User: The target is an HTH luxR-type domain-containing protein from Enterobacteriaceae.

Target sequence: MAALIVTDNYFYLQGLLNIANDDYFVDWIDNVDSEFARFQCKRLSAEDYVIIHFSQIDKMLCAYRFYLSNSPAKVIVAPDAKFVSDVSDINNICFLSANASVKTVESILNLNKFKVRKRNLTEREEKIMALMLTGNVTHDVSEILGLSIKTVSLHKSNTSNKVGLLNNNTVTILKLMRFILPASGRNIAFI

Starting minibinder: MSLPFGFFKRAVYLAARGHEPLIREFQAIEADYIAEGGEGEPSPKVRAKLWSLNEKVREAKRAQN

Here is the predicted structure of the unmutated complex.
């Protein structure tokens, strides 16, 4: 088994099926709460991939957490974000642009190769991004952490560069931080 | 056009490279999809045509290997 595709998008699935070789198992799950999803999870090994794409980020996050907790496979999150080389690896979270080149997707599905420079956020970058996820703007973060606004802005810029988006914007970066920082326990629902 | 449709289109064109009848078949199906609105999930009729095309594209790709 080379890949499990977890998506509710017809075109994303059909694109992957046109790329996959006959020698690779490619299966489709659109609901992680199903008995079928739990059964497929038990068949995965550390050599397999789970590729997750949903238009709704909350569905994508739910699926990500499920497979990360219940499978030894390498989990790839495929958002509508455009990464510089189609892929990003930040804090051991693997991202693949949903519009990645066919060649990039072929390397993953048919050659079992996910290759990109691995980047890690610093503790300071993580604290800053976690505070921003809870609704704090740069000024609030500078006051909370006792840092200058210039220092906070520099850490945000470094985080943005590490994520590697072609079209940097704060909204997209914060959406991705929901995957990157789940261990912090910081989300909008906690005070 | 959604980003996943663009990804799918690129996959078809590369897999069917050199197979003009398959490219023309895809273009006809794309025109049907656009006529339905060109957004979201394709109708059952368009999905049936895409399914048939995808089988032919996979066969064409296999024959190249």
């Amino acid at each position: 088994m080379a890949a499990l595709i977890v998506t509710d998008n017809y075109f994303y699935l059909q694109g992957l099926l046109n790329i996959a070789n006959d020698d690779y198992f490619v299966d489709w799950i659109d609901n992680v709460d199903s008995e079928f999803a739990r059964f497929q999870c038990k068949r995965l090994s550390a050599e397999d991939y789970v590729i997750i794409h949903f238009s709704q980020i909350d569905k994508m996050l739910c699926a990500y957490r499920f497979y990360l907790s219940n499978s030894p496979a390498k989990v790839i999150v495929a958002p509508d974000a455009k990464f510089v080389s189609d892929v990003s690896d930040i804090n051991n979270i693997c991202f693949l642009s949903a519009n990645a080149s066919v060649k990039t997707v072929e390397s993953i599905l048919n050659l079992n190769k996910f290759k990109v420079r691995k980047r890690n956020l610093t503790e300071r970058e993580e604290k800053i991004m976690a505070l921003m996820l809870t609704g704090n703007v740069t000024h609030d973060v500078s006051e909370i952490l006792g840092l200058s606004i210039k220092t906070v802005s520099l850490h945000k810029s470094n985080t943005s560069n590490k994520v590697g988006l072609l079209n940097n914007n704060t909204v997209t970066i914060l959406k991705l931080m929901r995957f990157i920082l789940p261990a912090s326990g910081r989300n909008i629902a906690f005070i | 056009m959604s980003l996943p449709f663009g990804f799918f289109k690129r996959a078809v064109y590369l897999a069917a490279r050199g197979h003009e009848p398959l490219i023309r078949e895809f273009q006809a199906i794309e025109a049907d999809y656009i006529a339905e609105g060109g957004e979201g999930e394709p109708s059952p009729k368009v999905r049936a045509k895409l399914w048939s095309l995808n089988e032919k594209v996979r066969e064409a790709k296999r024959a190249q290997n």

All structures and outcomes here come from computation rather than measurement.

The binder's L3, in helix 1, rests against target D80 and N99. Assume L3P is introduced. Is binding predicted to drop?

Advisor: No, it's predicted to stay about level. Proline touches the same residues, so leucine's longer side chain seems dispensable, though binder R58 loses a hydrogen bond to the backbone of target L17. The starting design remains the template, the best design so far, on which each variant is built.

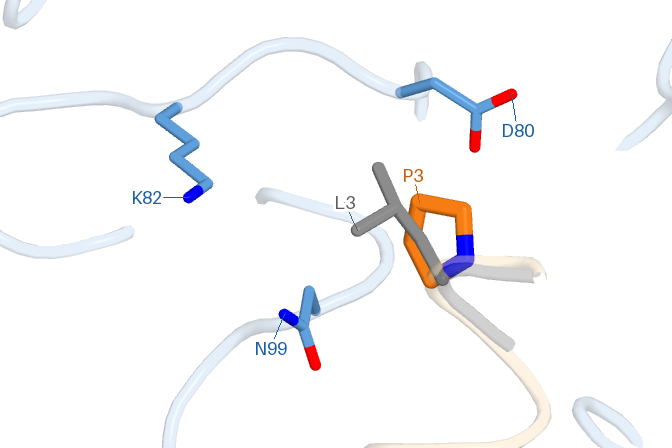
L3P beside target D80, K82 and N99, with the old side chain gray, the new one orange and target residues blue. Throughout, dashed lines are the polar contacts of just the one model drawn; the text counts only contacts that most of the models share.

User: Binder F8, in helix 1, contacts target F11, Q14 and G15. What is the net effect of F8T?

Advisor: A predicted loss in binding, with no reliable pose for the variant. Small, polar threonine probably cannot cover the surface that the phenyl ring does.

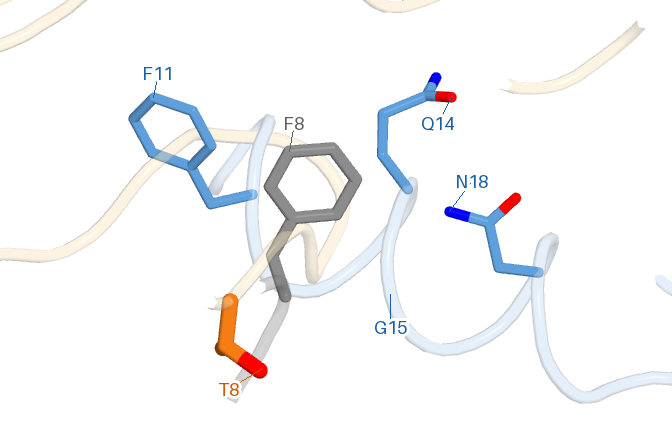
F8T overlaid on the template's pose, with target F11, Q14, G15 and N18.

User: Next door, binder F7 nestles among target Y12, G15, L16, I19 and V105. Is F7R a neutral change?

Advisor: No, it's predicted to be detrimental, and the binder's placement becomes uncertain. Burying a charge in this largely hydrophobic pocket is likely to be costly.

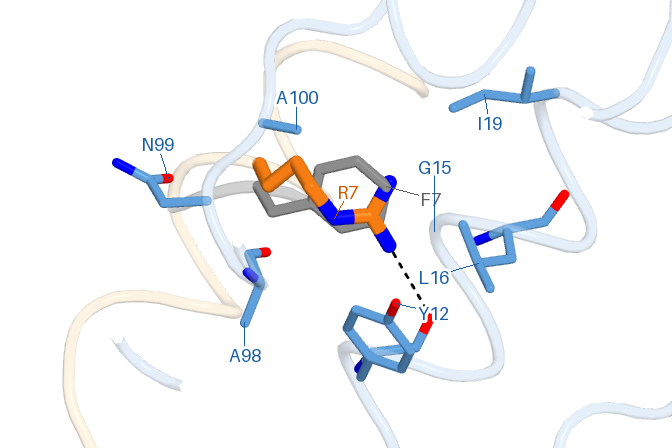
F7R amid target Y12, G15, L16 and I19.

User: In helix 3, binder R58 forms a salt bridge with target D22 and a hydrogen bond to the backbone of target L17. Briefly: R58F and binding?

Advisor: It's predicted to impair binding, and the variant has no dependable pose. Phenylalanine's side chain can make neither interaction, and a rigid ring may fit here less easily than flexible arginine.

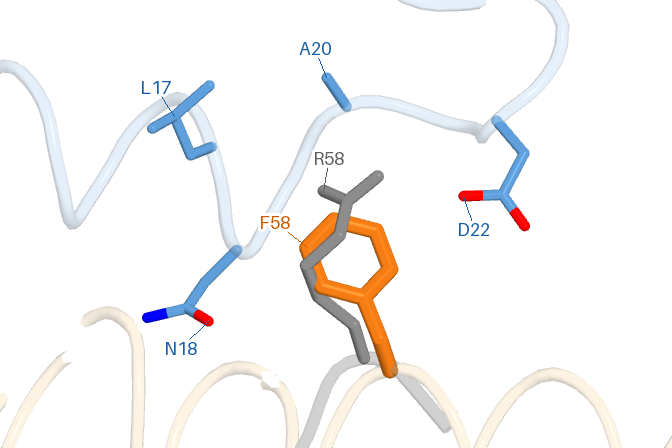
R58F overlaid on the template's pose, with target L17, N18, A20 and D22.

User: Back at binder F7, in the pocket lined by target L16, I19 and V105, does F7Y reduce affinity?

Advisor: Yes, predicted affinity falls, and it is unclear how the variant docks. Tyrosine adds only a hydroxyl, so both F7 mutations suggest a pocket that resists extra length or polarity.

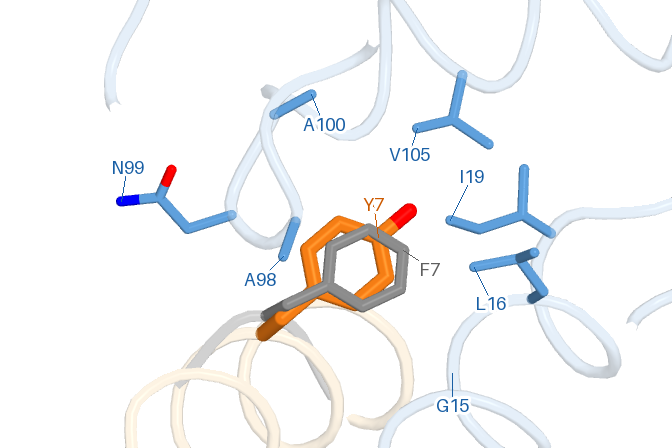
F7Y among target G15, L16, I19 and V105.

User: Binder W51, in helix 3, only grazes target Y10 and Q14. Does W51F leave binding unchanged?

Advisor: No, computed binding goes down, and the pose is unreliable. Tryptophan's sparse contacts don't explain the loss. The starting design is still the template.

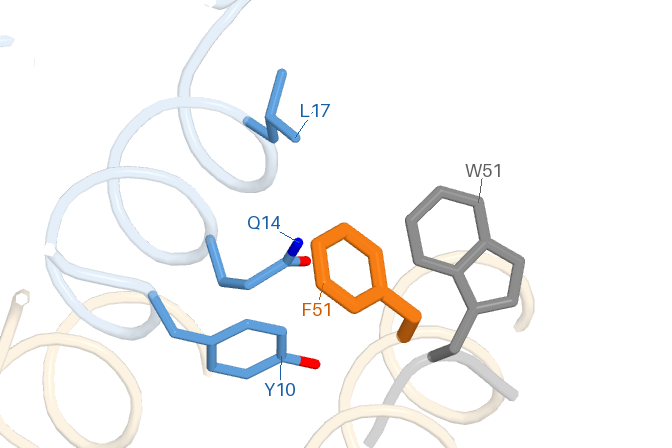
W51F superimposed on the template's pose, with target Y10, Q14 and L17.

User: Binder L14, in helix 1, leans on target V102. Assume L14H is introduced. Is binding predicted to drop?

Advisor: No, it's predicted to rise sharply. Histidine keeps the V102 contact and adds a hydrogen bond to target E106, so it plausibly suits a spot where hydrophobic surface meets an acidic side chain. Elsewhere, binder E41 gains a hydrogen bond to the backbone of target Y10, while binder R58 loses its bond to target L17. The L14H variant becomes the template.

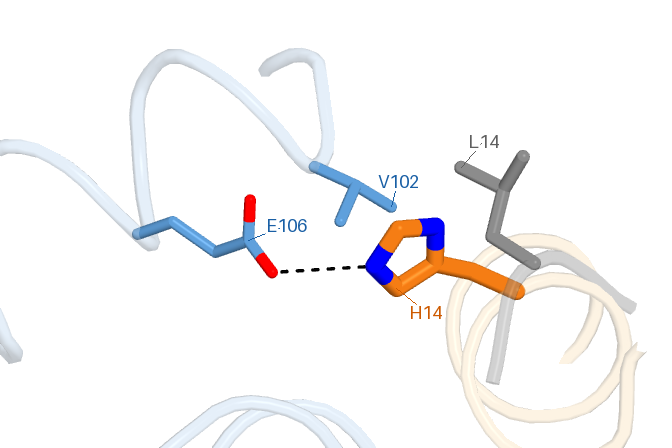
L14H beside target V102 and E106.

User: Binder F5, in helix 1, lies against target F11. What is the net effect when the template is altered to give the F5Y variant?

Advisor: A large net loss in predicted binding, with no trustworthy pose. The added hydroxyl may crowd its neighbors or be shielded from water without a hydrogen-bond partner. The template keeps F5.

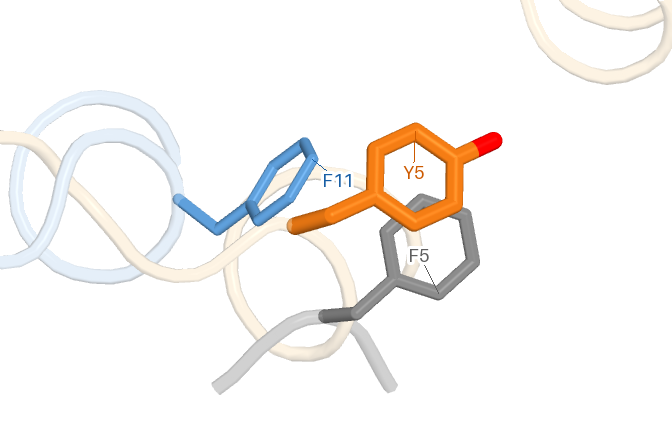
F5Y overlaid on the template's pose, with target F11.

User: In this template, binder R58 rests on target L17 and N18. Is R58Y neutral as far as binding goes?

Advisor: No, it's predicted to be highly detrimental, and the variant cannot be placed with confidence. Both aromatic replacements fare worse than arginine. Since this template shows no salt bridge at position 58, the ring's shape is a likelier common cause than the loss of that bridge.

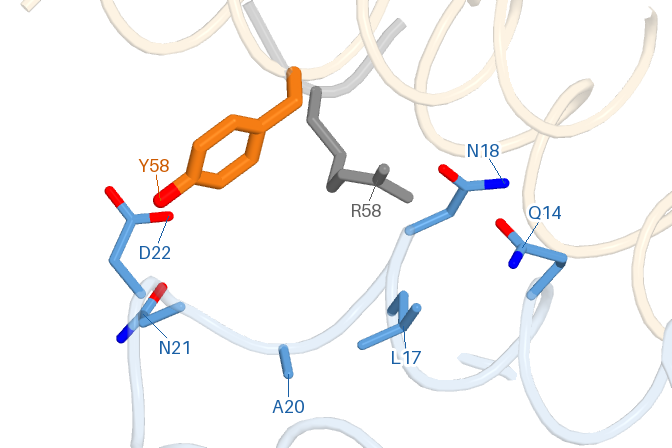
R58Y superimposed on the template's pose, with target Q14, L17, N18 and D22.

User: Binder E41, in the loop before helix 3, touches target N9 and Y10 and hydrogen-bonds to the Y10 backbone. Briefly: E41N and binding?

Advisor: It improves predicted binding. Asparagine hydrogen-bonds to the backbone of both target D8 and Y10, although binder N54 loses its packing against target Q14. An amide can donate as well as accept hydrogen bonds, which probably matches this target loop better than a carboxylate that only accepts. The template is now L14H+E41N.

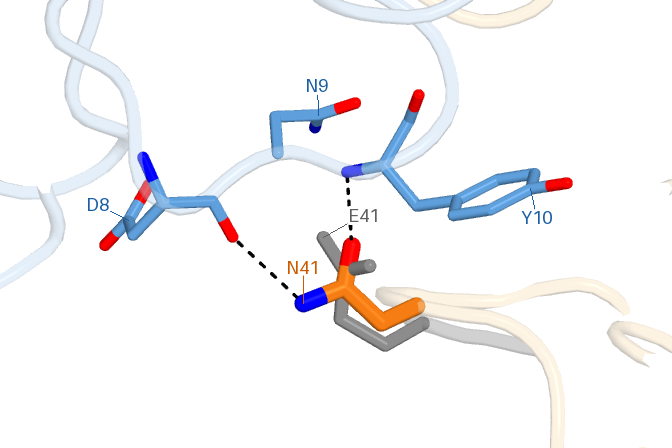
E41N alongside target D8, N9 and Y10.

User: Binder V57, in helix 3, makes only glancing contact with target N18. Does V57A reduce affinity?

Advisor: Yes, it reduces the modelled affinity. Alanine brushes N18 much as valine does, so the contacts offer no explanation. V57 stays.

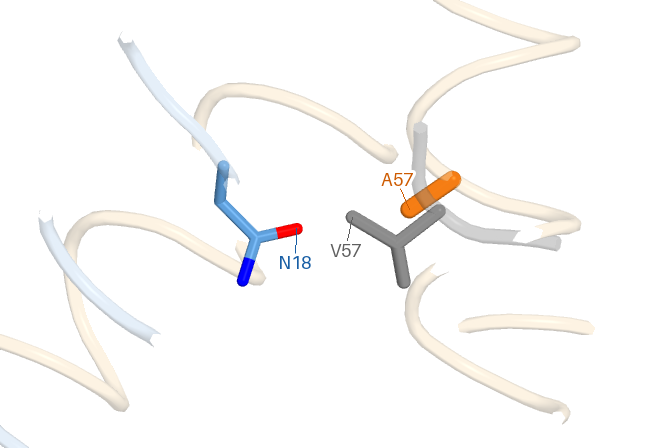
V57A near target N18.

User: Binder N41 holds the backbone of target D8 and Y10 through hydrogen bonds. Does N41V leave binding unchanged?

Advisor: No, predicted binding goes down steeply. Valine makes no lasting contact with the target. Its side chain cannot hydrogen-bond, which supports the idea that this position contributes through polar contacts with the target's backbone. The template keeps N41.

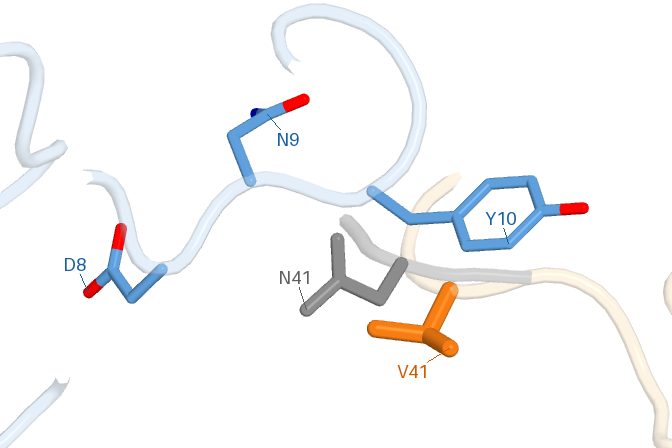
N41V near target D8, N9 and Y10.

User: Return to binder F5 and its contact with target F11. Assume F5G is introduced. Is binding predicted to drop?

Advisor: No, it's predicted to stay roughly level. Glycine has no consistent target contact, but the binder's N-terminus rearranges. Binder L3 leaves target D80 and N99 for F11, and binder M1 meets target N9 as binder P4 lets go of it. Binder H14 also gains packing against target E106. L3 may compensate for the missing ring, so this site seems to tolerate a vacancy better than tyrosine's extra hydroxyl. The template is unchanged.

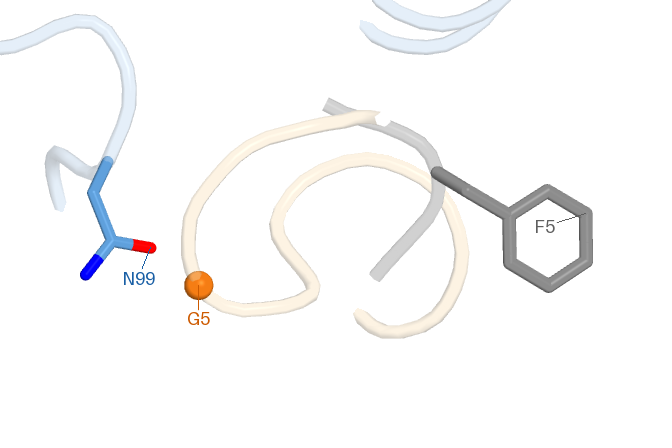
F5G, with the template overlaid on the variant's pose and target N99 drawn.

User: Binder G40, in the loop beside N41, has marginal contact with target F11. What is the net effect of G40E?

Advisor: Essentially no net effect on predicted binding. Glutamate forms a hydrogen bond to target S55, while binder P4 loses contact with target H53. The gain and loss may offset each other, and the mutation is not carried forward.

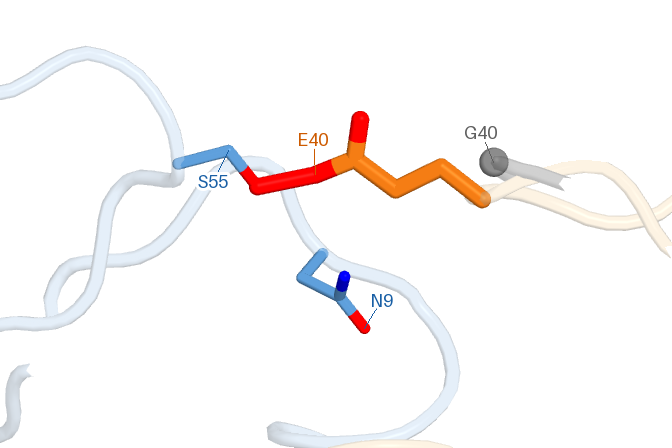
G40E with target N9 and S55.

User: In the current template, binder W51 in helix 3 just skims target Y10. Is W51D a neutral change?

Advisor: No, it's predicted to be strongly beneficial. Aspartate hydrogen-bonds to target Y10 through both its backbone and its side chain, and binder K61 gains a hydrogen bond to the backbone of target N18. A short acceptor probably suits the tyrosine's hydroxyl better than a bulky ring does. That fits W51F too, which shrinks the side chain without supplying a polar partner. W51D joins the template.

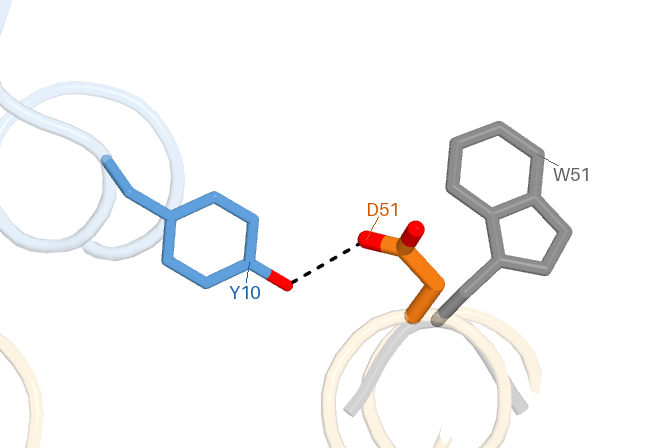
W51D beside target Y10.

User: Which variant ranks highest overall?

Advisor: L14H+E41N+W51D, which is predicted to bind far better than the starting design and has a confidently modelled interface.

Its sequence: MSLPFGFFKRAVYHAARGHEPLIREFQAIEADYIAEGGEGNPSPKVRAKLDSLNEKVREAKRAQN

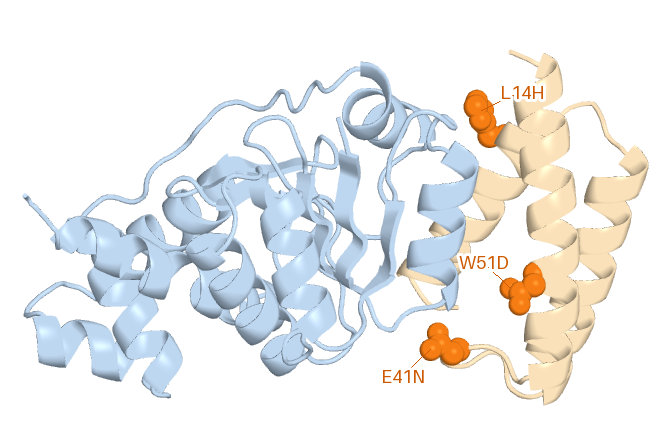
The whole complex, with the target pale blue, the binder pale orange and the side chains of L14H+E41N+W51D as orange spheres.

User: What does this target want from a binder?

Advisor: The predictions favor a hydrophobic center bordered by well-placed polar side chains. In the binder's helix 1, F7 fills the pocket formed by target Y12, G15, L16, I19 and V105, and F8 covers target F11 and Q14. Binder Y33, P42 and L50 also surround target F11, and binder R10 bonds to the backbone of target N99 and A100, though no variant tests those four positions.

Around that center, the predictions favor histidine at binder position 14, asparagine at 41 for the backbone of target D8 and Y10, and aspartate at 51 for target Y10. Binder H14 still touches target V102 in the best variant, but its hydrogen bond to target E106 is not seen there, so the reason for its advantage is uncertain. Along helix 3, valine is preferred to alanine at 57, and arginine to either ring tried at 58, where it ends up hydrogen-bonding to target Q14 and N18.

The predictions argue against charge or an added hydroxyl at binder position 7, threonine at 8, tyrosine at 5, nonpolar valine at 41 and phenylalanine at 51. L3P, F5G and G40E are each tolerated, but bring no expected gain in binding.